The target is a phage protein, or perhaps one domain of a larger one, and the binder is an antibody Fv made of a heavy-chain and a light-chain variable domain. Residues are numbered sequentially along each chain shown.

Target: MAKRKYKSDKFQVRRINREWWVLEKDLESNCYLKHEQVATKTLANNYADDYIEQYYMNLYIQEQLKKPETV

The site lies mostly on the target's strands and a connecting loop. It is rich in positive charge, with Arg14, Arg15, Arg18, Lys34 and Lys41. Among these sit the polar Asn17, the acidic Glu19, and a set of greasy or aromatic residues: Ile16, Trp20, Trp21, Leu23 and Tyr32. The heavy chain covers the stretch from Asn17 to Glu19 and reaches Tyr32 and Lys34, while the light chain sits over Arg14, Arg15 and Lys41.

Starting antibody: VH: EVQLQESGAELMKPGASVKISCKATGYTDASLSIEWIKQRPGHSLEWIGEIKIYKGKTYYNEKVKGKVTFTADASSNTAYMQLSSLTSEDSAVYYCARNDPQDSYWGQGTTLTVSS VL: DIELTQSPATLSVTPGDSVSLSCRASQSVDEELHWYQQKSHESPRLLIKYATDLISGIPSRFSGSGSGTDFTLSINSVETEDFGVYFCQQDESDTVTFGGGTKLDIK

This is the structural model for those sequences.
């Protein structure tokens, strides 16, 4: 039985009207928006962890691109 | 703003059929679903089932098999629930409800009274 | 069907008291447990979604806790507008179910 790997609230898995959804938190409104409907809870949890990993990796990359080079 | 407006109260005789409506206004998306919930006086809430408005897919509580039929008019965002072969056990308030990720929205309720 | 058992059935309190309402599921519903308030002659009002998430516009004296089978709705310093019936609801399973309710009476 797969469990969530990450604690981040940027992506969550919720059941809405008999469907499993990966929801993405919109940082401006602080609301969750439907991101992807997934067939099972287990698969949705795996997808959410993948989306979290991609999100934070992208943030890290963008922050490195803004830094001046260290001598 | 999301709102659900139900049709008015009904007084019916045993054996008749009745059709209750629920119109959704405000934000919608392709996954719009309307649930139906029954509340008899002095009892808790009972989930009747759900209709996905645009897909037309219906889901029923096994307890209401043969009693209830859901239909919808997608062009007007309106769900309908038909109750057949009415008995006194069908006297209740009937709510429609809609869920989204942040909240749940309920109609005002339709009171159905079945008396001889 | 997943049975939700709420206790106590009735709770009488004085305004200012703090209370906890219990909801127990017959099998795990993870975090897919929601709390509603219903006042006389009104539709149910959602208070807490996903066991712990307070709905916008609901006073912060309301809070939810639990996961799996044991859930609690807490009200810190009950106010007179809080009387009514409180229901838990789960939608983790294909058939949605509600608890029997807890009536909160002002003493």
């Amino acid at each position: 039985m797969a469990k969530r790997k990450y604690k981040s609230d940027k992506f969550q898995v919720r059941r809405i009207n008999r469907e499993w959804w990966v929801l993405e938190k919109d940082l401006e409104s602080n609301c969750y928006l439907k991101h992807e409907q997934v067939a099972t809870k287990t698969l949705a949890n795996n997808y959410a962890d993948d989306y979290i990993e991609q999100y934070y990796m992208n943030l890290y990359i963008q922050e490195q691109l803004k830094k001046p080079e260290t001598v | 703003e999301v709102q659900l407006q139900e049709s008015g109260a009904e007084l019916m005789k045993p054996g008749a059929s009745v059709k209750i409506s629920c119109k959704a206004t405000g934000y919608t998306d392709a996954s719009l679903s309307i649930e139906w919930i029954k509340q008899r006086p002095g009892h808790s809430l009972e989930w009747i089932g759900e209709i996905k408005i645009y897909k037309g897919k219906t889901y029923y509580n096994e307890k209401v098999k043969g009693k209830v039929t859901f239909t919808a008019d997608a062009s007007s965002n309106t769900a309908y629930m038909q109750l057949s072969s009415l008995t006194s056990e069908d006297s209740a308030v009937y709510y429609c409800a809609r869920n989204d990720p942040q909240d749940s929205y309920w109609g005002q309720g339709t009171t159905l009274t079945v008396s001889s | 069907d997943i049975e939700l058992t709420q206790s106590p059935a009735t709770l009488s309190v004085t305004p200012g008291d703090s209370v906890s309402l219990s909801c127990r599921a017959s099998q795990s519903v993870d975090e897919e447990l929601h709390w509603y308030q219903q006042k006389s002659h009104e539709s149910p009002r959602l208070l807490i979604k996903y066991a712990t998430d307070l709905i916008s516009g609901i006073p912060s004296r309301f809070s939810g806790s639990g996961s799996g089978t044991d859930f609690t709705l807490s009200i810190n310093s009950v106010e007179t507008e809080d009387f009514g019936v409180y229901f838990c609801q789960q939608d983790e399973s294909d058939t949605v179910t509600f608890g029997g309710g807890t009536k909160l009476d002002i003493k």

Every structure and every outcome here is computed: a structure prediction model's interface score, not a laboratory assay, decides how each mutation is labeled. Each round is made on the reference, meaning the best design so far, and is compared with it.

The first round tests light-chain p.Asp91Leu, in CDR-L3. Judged against the reference, p.Asp91Leu confers greatly diminished predicted binding to the target, so the reference stays as it is. The original Asp91 makes only slight contact with target Arg15. With Leu91 the model no longer places the interface with confidence, so no new contacts can be read. A likely reason is that an acid near an arginine has been swapped for a side chain with no charge to offer.

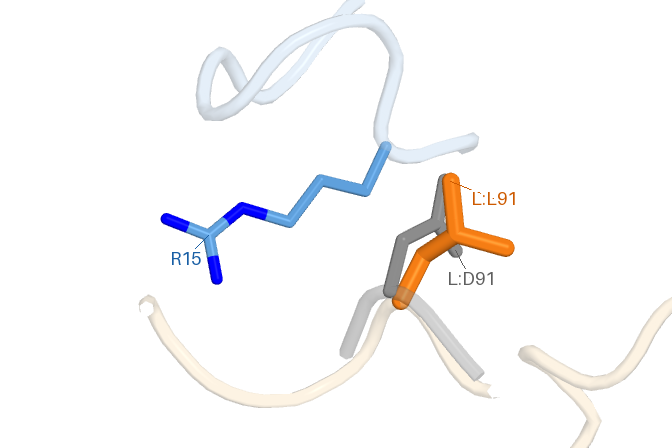
Light-chain p.Asp91Leu near target Arg15, with the old side chain in gray, the new one in orange and the target in blue, laid onto the earlier design's pose. Here and below, any dashes link polar atoms that lie close in one sampled model; the discussion ignores those that don't recur across predictions.

The next round takes heavy-chain p.Glu35Ile, in CDR-H1. Relative to the reference, p.Glu35Ile seems to strongly disfavor complex formation with the target in the model, and the reference is kept. Glu35 touches target Asn17 only lightly, and the Ile35 version again lacks a trustworthy placement. Isoleucine is greasy and cannot answer a polar asparagine as glutamate can, which may be part of the cost.

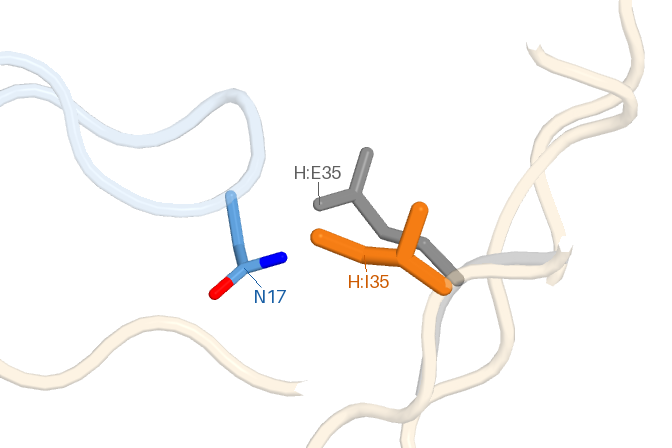
Heavy-chain p.Glu35Ile beside target Asn17, laid onto the earlier design's pose.

Two mutations come together in the following round: heavy-chain p.Ser31Pro in CDR-H1 and light-chain p.Asp94Glu in CDR-L3. Consequence of p.Ser31Pro/p.Asp94Glu: much weakened predicted binding, and no change of reference. Before, Ser31 hydrogen-bonds to target Lys34, while Asp94 forms a salt bridge with Arg15, lies against Arg18 and hydrogen-bonds to it through its own backbone. Neither replacement has a reliable position. Proline's side chain cannot hydrogen-bond, and glutamate keeps the charge but is longer; either change could be responsible, and the pair cannot be separated.

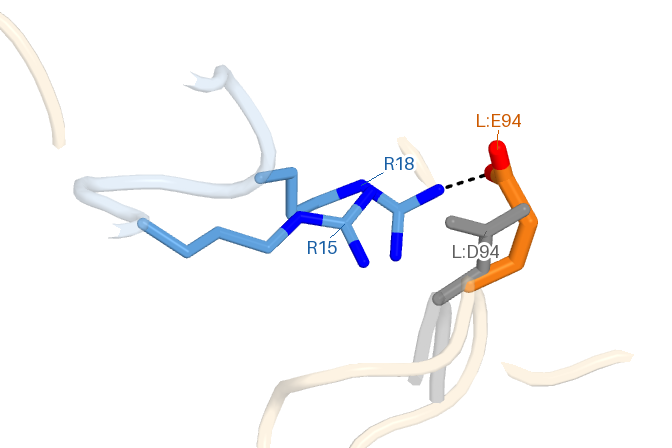
Light-chain p.Asp94Glu, one of this round's two mutations, near target Arg15 and Arg18.

Heavy-chain p.Asn99Arg, in CDR-H3, is the subject of this round. Judged against the reference, p.Asn99Arg confers diminished predicted binding to the target, a plain loss that leaves the reference unchanged. Asn99 grazes target Ile16 and Asn17, and the model cannot settle on a pose for Arg99. Arginine is much bulkier and adds positive charge to a site already crowded with it, a plausible source of the trouble.

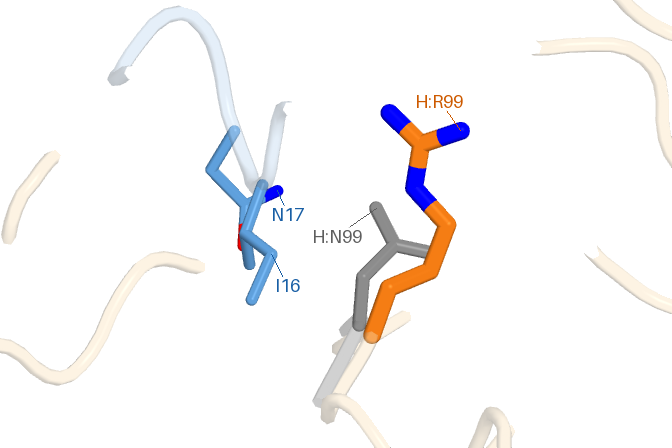
Heavy-chain p.Asn99Arg near target Ile16 and Asn17.

In CDR-H2, the mutation is heavy-chain p.Glu50Pro. Relative to the reference, p.Glu50Pro seems to strongly disfavor complex formation with the target, as modeled, and the reference stands. Glu50 lies against target Asn17 and Arg18. For Pro50 no dependable contacts are available. The change removes an acid next to an arginine, which probably hurts.

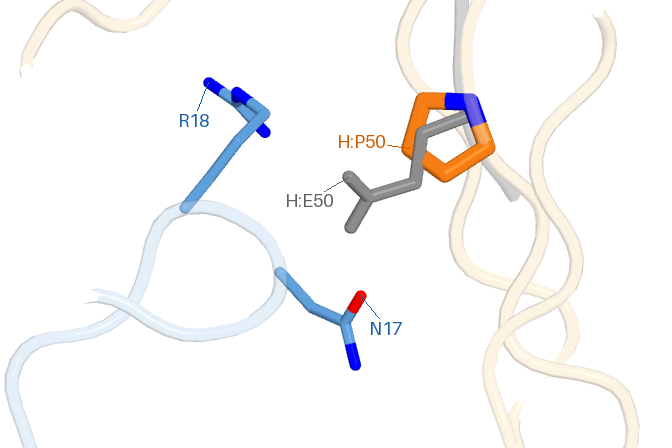
Heavy-chain p.Glu50Pro near target Asn17 and Arg18.

Light-chain p.Glu31Ser follows, in CDR-L1. Consequence of p.Glu31Ser: preserved predicted binding, about level with the reference, which is not replaced. Both Glu31 and Ser31 make only marginal contact with target Arg14. Elsewhere, light-chain Glu92 now rests on Trp20 and forms a salt bridge with Lys41. The likely reading is that the charge at position 31 contributes little in this setting.

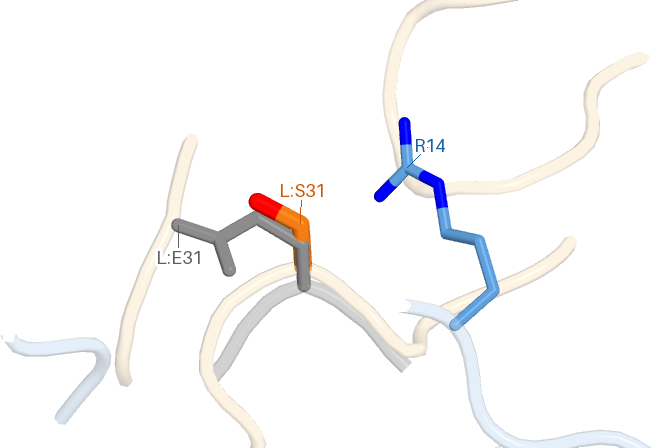
Light-chain p.Glu31Ser near target Arg14.

Another pair is tried on the light chain: p.Glu32Asp in CDR-L1 and p.Asp91Leu in CDR-L3. Judged against the reference, p.Glu32Asp/p.Asp91Leu confers greatly diminished predicted binding to the target, and the reference holds. Glu32 normally lies against target Arg15 and Trp20, and its side chain hydrogen-bonds to the backbone of Arg15. Neither new residue is placed with confidence. Because p.Asp91Leu alone already costs as heavily on this same design, it may account for the loss, so the round says little about Asp32.

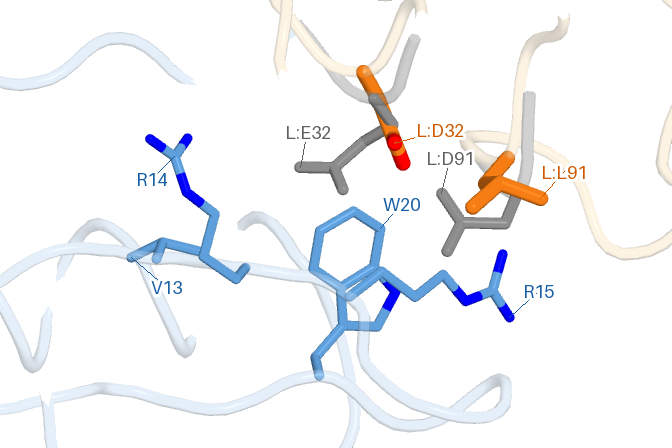
Light-chain p.Glu32Asp/p.Asp91Leu near target Val13, Arg14, Arg15 and Trp20.

Attention turns to heavy-chain p.Gln102Asn, in CDR-H3. Relative to the reference, p.Gln102Asn seems to favor complex formation with the target in the prediction, a plain gain, and the mutated design becomes the new reference. The listed contacts do not explain it: both Gln102 and Asn102 lie against target Cys31 and Tyr32, and both side chains hydrogen-bond to the backbone of Tyr32. Asparagine is shorter with the same amide group, so a better fit is possible, but that is only a guess.

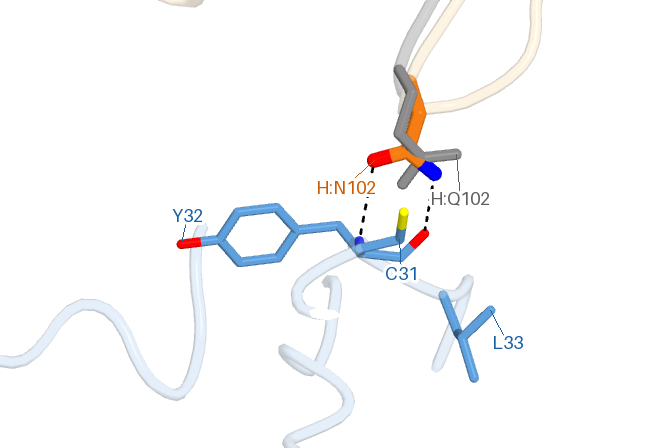
Heavy-chain p.Gln102Asn near target Cys31, Tyr32 and Leu33.

On this updated reference, the round tests heavy-chain p.Lys52Ile, in CDR-H2. Consequence of p.Lys52Ile: much weakened predicted binding, so Lys52 is retained. That lysine forms a salt bridge with target Glu19, lies against it, and hydrogen-bonds through its side chain to the backbone of Asn17. Ile52 gets no clear placement. Isoleucine can make neither the charge pair nor the hydrogen bond, which likely explains much of the drop.

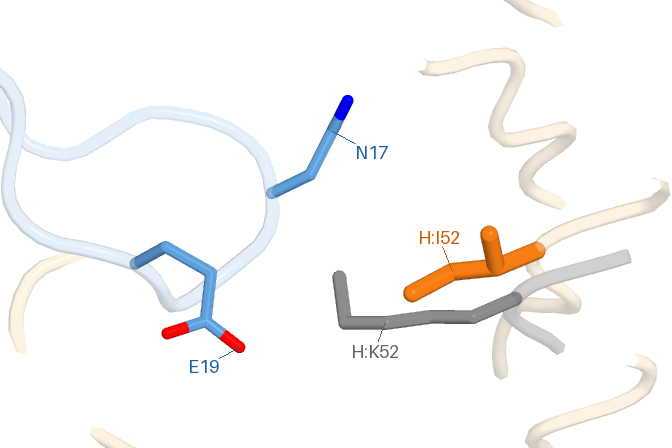
Heavy-chain p.Lys52Ile near target Asn17 and Glu19.

Light-chain position 32 is revisited with p.Glu32Leu. Judged against the reference, p.Glu32Leu confers no meaningful change in predicted binding to the target, and the reference remains. Leu32 still lies against target Arg15 but loses the hydrogen bond to its backbone. Around it, heavy-chain Glu35 gains a hydrogen bond to Asn17, heavy-chain Glu50 a salt bridge with Arg18, and light-chain Glu31 one with Lys41, while light-chain Asp94 no longer lies against Arg18. The new polar contacts may offset the one given up.

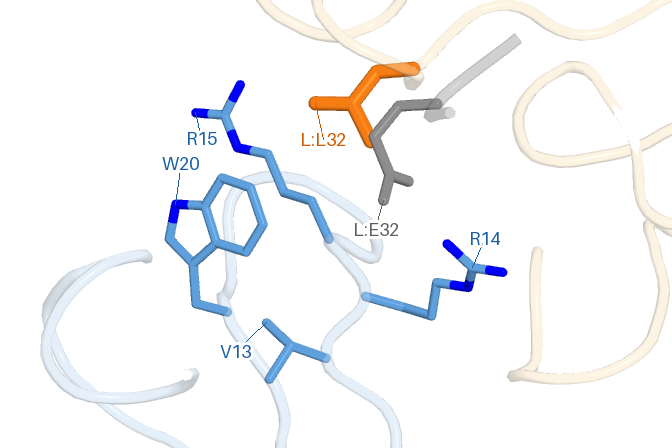
Light-chain p.Glu32Leu near target Val13, Arg14, Arg15 and Trp20.

This round joins heavy-chain p.Glu35Tyr in CDR-H1 with light-chain p.Asp53Lys in CDR-L2. Relative to the reference, p.Glu35Tyr/p.Asp53Lys seems to strongly disfavor complex formation with the target, according to the model, and is not carried forward. Tyr35 still only brushes target Asn17. Asp53 had a salt bridge with Arg14; Lys53 instead lies against Tyr32. Light-chain Glu32 and Glu92 pick up salt bridges with Arg14 and Lys41, but heavy-chain Lys55 loses its own with Glu19 and heavy-chain Pro101 leaves Tyr32. Replacing an acid with a base near Arg14 is a probable liability, though the two mutations cannot be told apart.

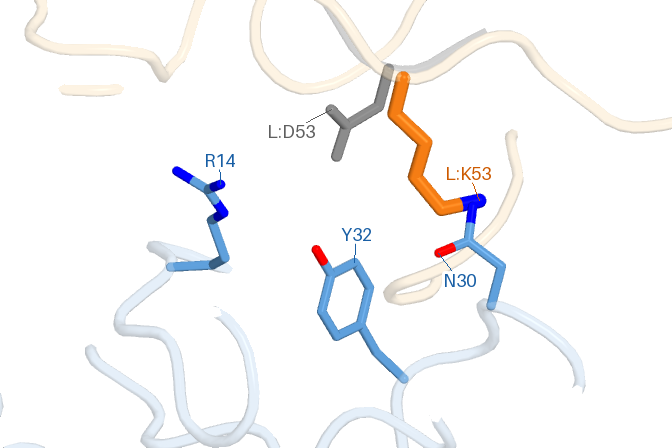
Light-chain p.Asp53Lys, one of this round's two mutations, near target Arg14, Asn30 and Tyr32.

Two CDR-H1 mutations are made together on the heavy chain, p.Ser31Asp and p.Ser33Ala. Consequence of p.Ser31Asp/p.Ser33Ala: strengthened predicted binding, a plain gain, and the double mutant becomes the reference. Ser31 had a hydrogen bond to target Lys34; Asp31 has a salt bridge with it and also lies against Trp21. Ala33 keeps the contact with Asn17 that Ser33 made. Heavy-chain Glu35 and Glu50 now both form salt bridges with Arg18, and Lys52 lies against Asn17, while light-chain Asp94 again moves off Arg18. The added acid facing a lysine is an attractive explanation, but the share owed to each mutation is unknown.

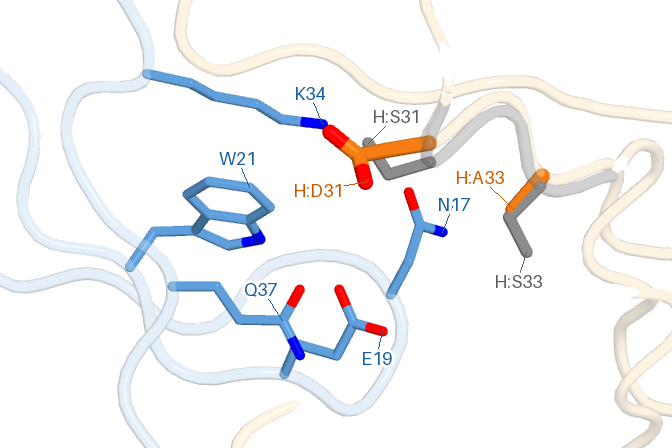
Heavy-chain p.Ser31Asp/p.Ser33Ala near target Asn17, Glu19, Trp21, Lys34 and Gln37.

Heavy-chain p.Asn102Gln restores the original CDR-H3 residue in the new background. Judged against the reference, p.Asn102Gln confers diminished predicted binding to the target, a plain loss, and Asn102 stays. Gln102 keeps the contacts with target Cys31 and Tyr32, including the hydrogen bond to Tyr32's backbone. What disappears is heavy-chain Asp31's salt bridge with Lys34, a possible reason here. The result agrees with the earlier exchange at this position: the shorter amide is again preferred.

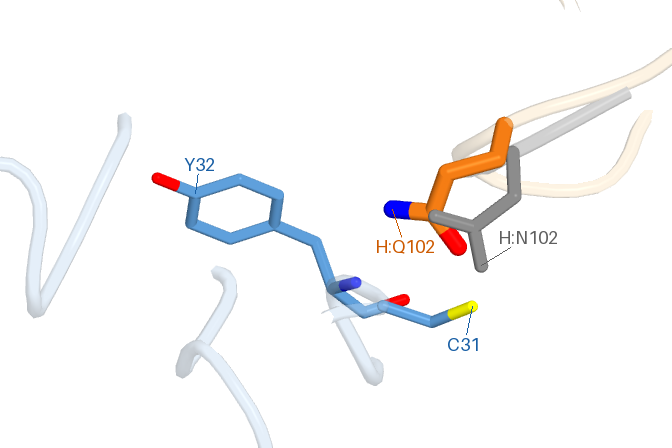
Heavy-chain p.Asn102Gln near target Cys31 and Tyr32.

Heavy-chain p.Glu35Asp comes next, in CDR-H1. Relative to the reference, p.Glu35Asp seems to leave predicted complex formation with the target unaffected, and the reference is unchanged. Glu35 has a salt bridge with target Arg18; the shorter Asp35 loses it and only skims Asn17. Heavy-chain Glu50 also gives up its salt bridge with Arg18 and its hydrogen bond to Asn17, and Lys52 no longer lies against Asn17, while heavy-chain Asn99 gains a backbone hydrogen bond to Asn17. That one gain hardly seems to balance the losses, so the contacts do not fully explain the level result.

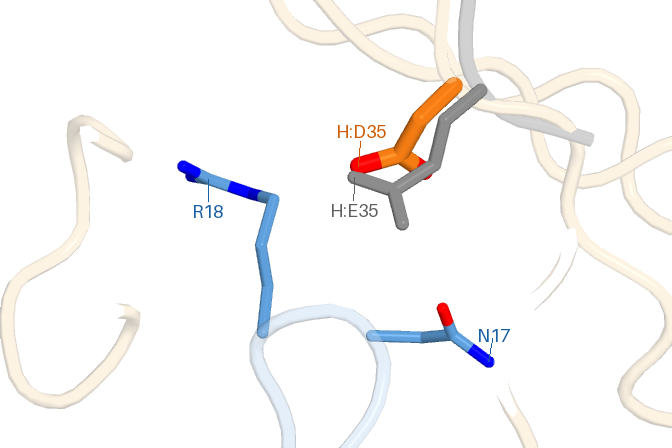
Heavy-chain p.Glu35Asp near target Asn17 and Arg18.

The round in CDR-L3 tests light-chain p.Glu92Tyr. Consequence of p.Glu92Tyr: strengthened predicted binding, a plain gain, and Tyr92 enters the reference. Glu92 hydrogen-bonds to target Arg15 through its own backbone, and Tyr92 keeps that bond. The new side chain also lies against Trp20. Contact between two aromatic residues probably accounts for the benefit.

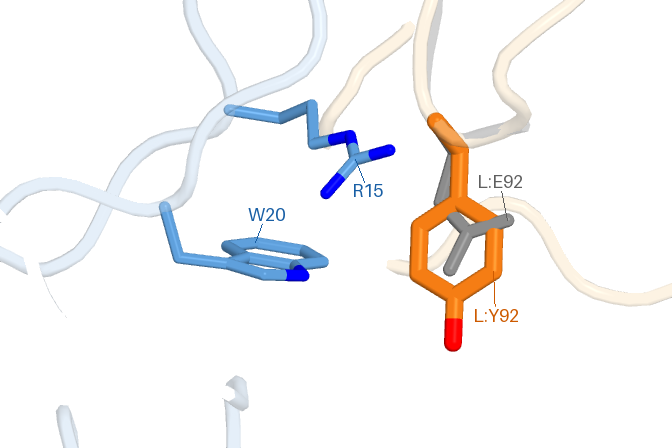
Light-chain p.Glu92Tyr near target Arg15 and Trp20.

The overall best design therefore carries heavy-chain p.Ser31Asp/p.Ser33Ala/p.Gln102Asn and light-chain p.Glu92Tyr. It is predicted to be far better than the starting antibody, with a confidently modeled interface.

Final antibody: VH: EVQLQESGAELMKPGASVKISCKATGYTDADLAIEWIKQRPGHSLEWIGEIKIYKGKTYYNEKVKGKVTFTADASSNTAYMQLSSLTSEDSAVYYCARNDPNDSYWGQGTTLTVSS VL: DIELTQSPATLSVTPGDSVSLSCRASQSVDEELHWYQQKSHESPRLLIKYATDLISGIPSRFSGSGSGTDFTLSINSVETEDFGVYFCQQDYSDTVTFGGGTKLDIK

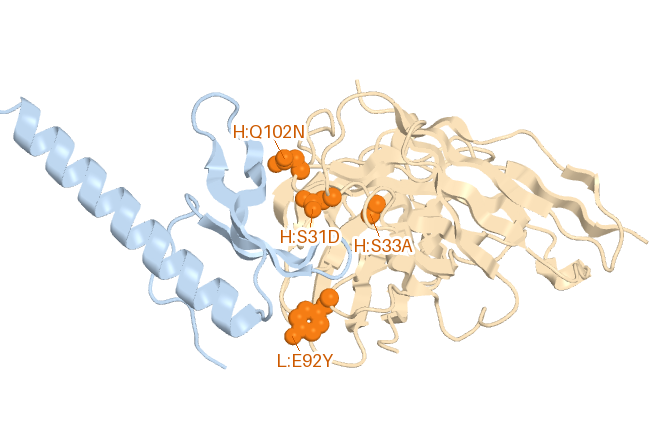
The whole final complex, with the target in pale blue, the binder in pale orange and the side chains that differ from the start as orange spheres.

What this target wants, as far as the predictions go, is a binder that answers its positive charge with well-placed acids. On the heavy chain, they favor an acid at position 35, where glutamate and aspartate score alike and isoleucine does badly, and glutamate rather than proline at 50; both glutamates face Arg18 in the final model. Aspartate at 31 meets Lys34, although it also sits close to the like-charged Glu19, and its gain arrived together with alanine at 33. Lysine at 52 is the reverse case, a base suited to Glu19, and isoleucine is a poor substitute. At 102, a short amide beside Tyr32 is favored over the longer one in both backgrounds tried. Arginine at 99 is best avoided.

On the light chain, an aromatic residue at 92 suits Trp20, and an acid at 91 is favored over leucine near Arg15. Asp94 and Asp53 pair with Arg15 and Arg14 and look worth keeping, but each was changed only alongside another mutation, so that advice is tentative. Positions 31 and 32 appear more forgiving: serine at 31 and leucine at 32 each hold level. Light-chain Asp30 and Tyr50 and heavy-chain Tyr59 and Pro101 also make contacts in the final model, with Lys41, Arg14, Arg18 and the greasy patch around Ile16, Leu23 and Tyr32 respectively, but none was varied, so their importance remains untested.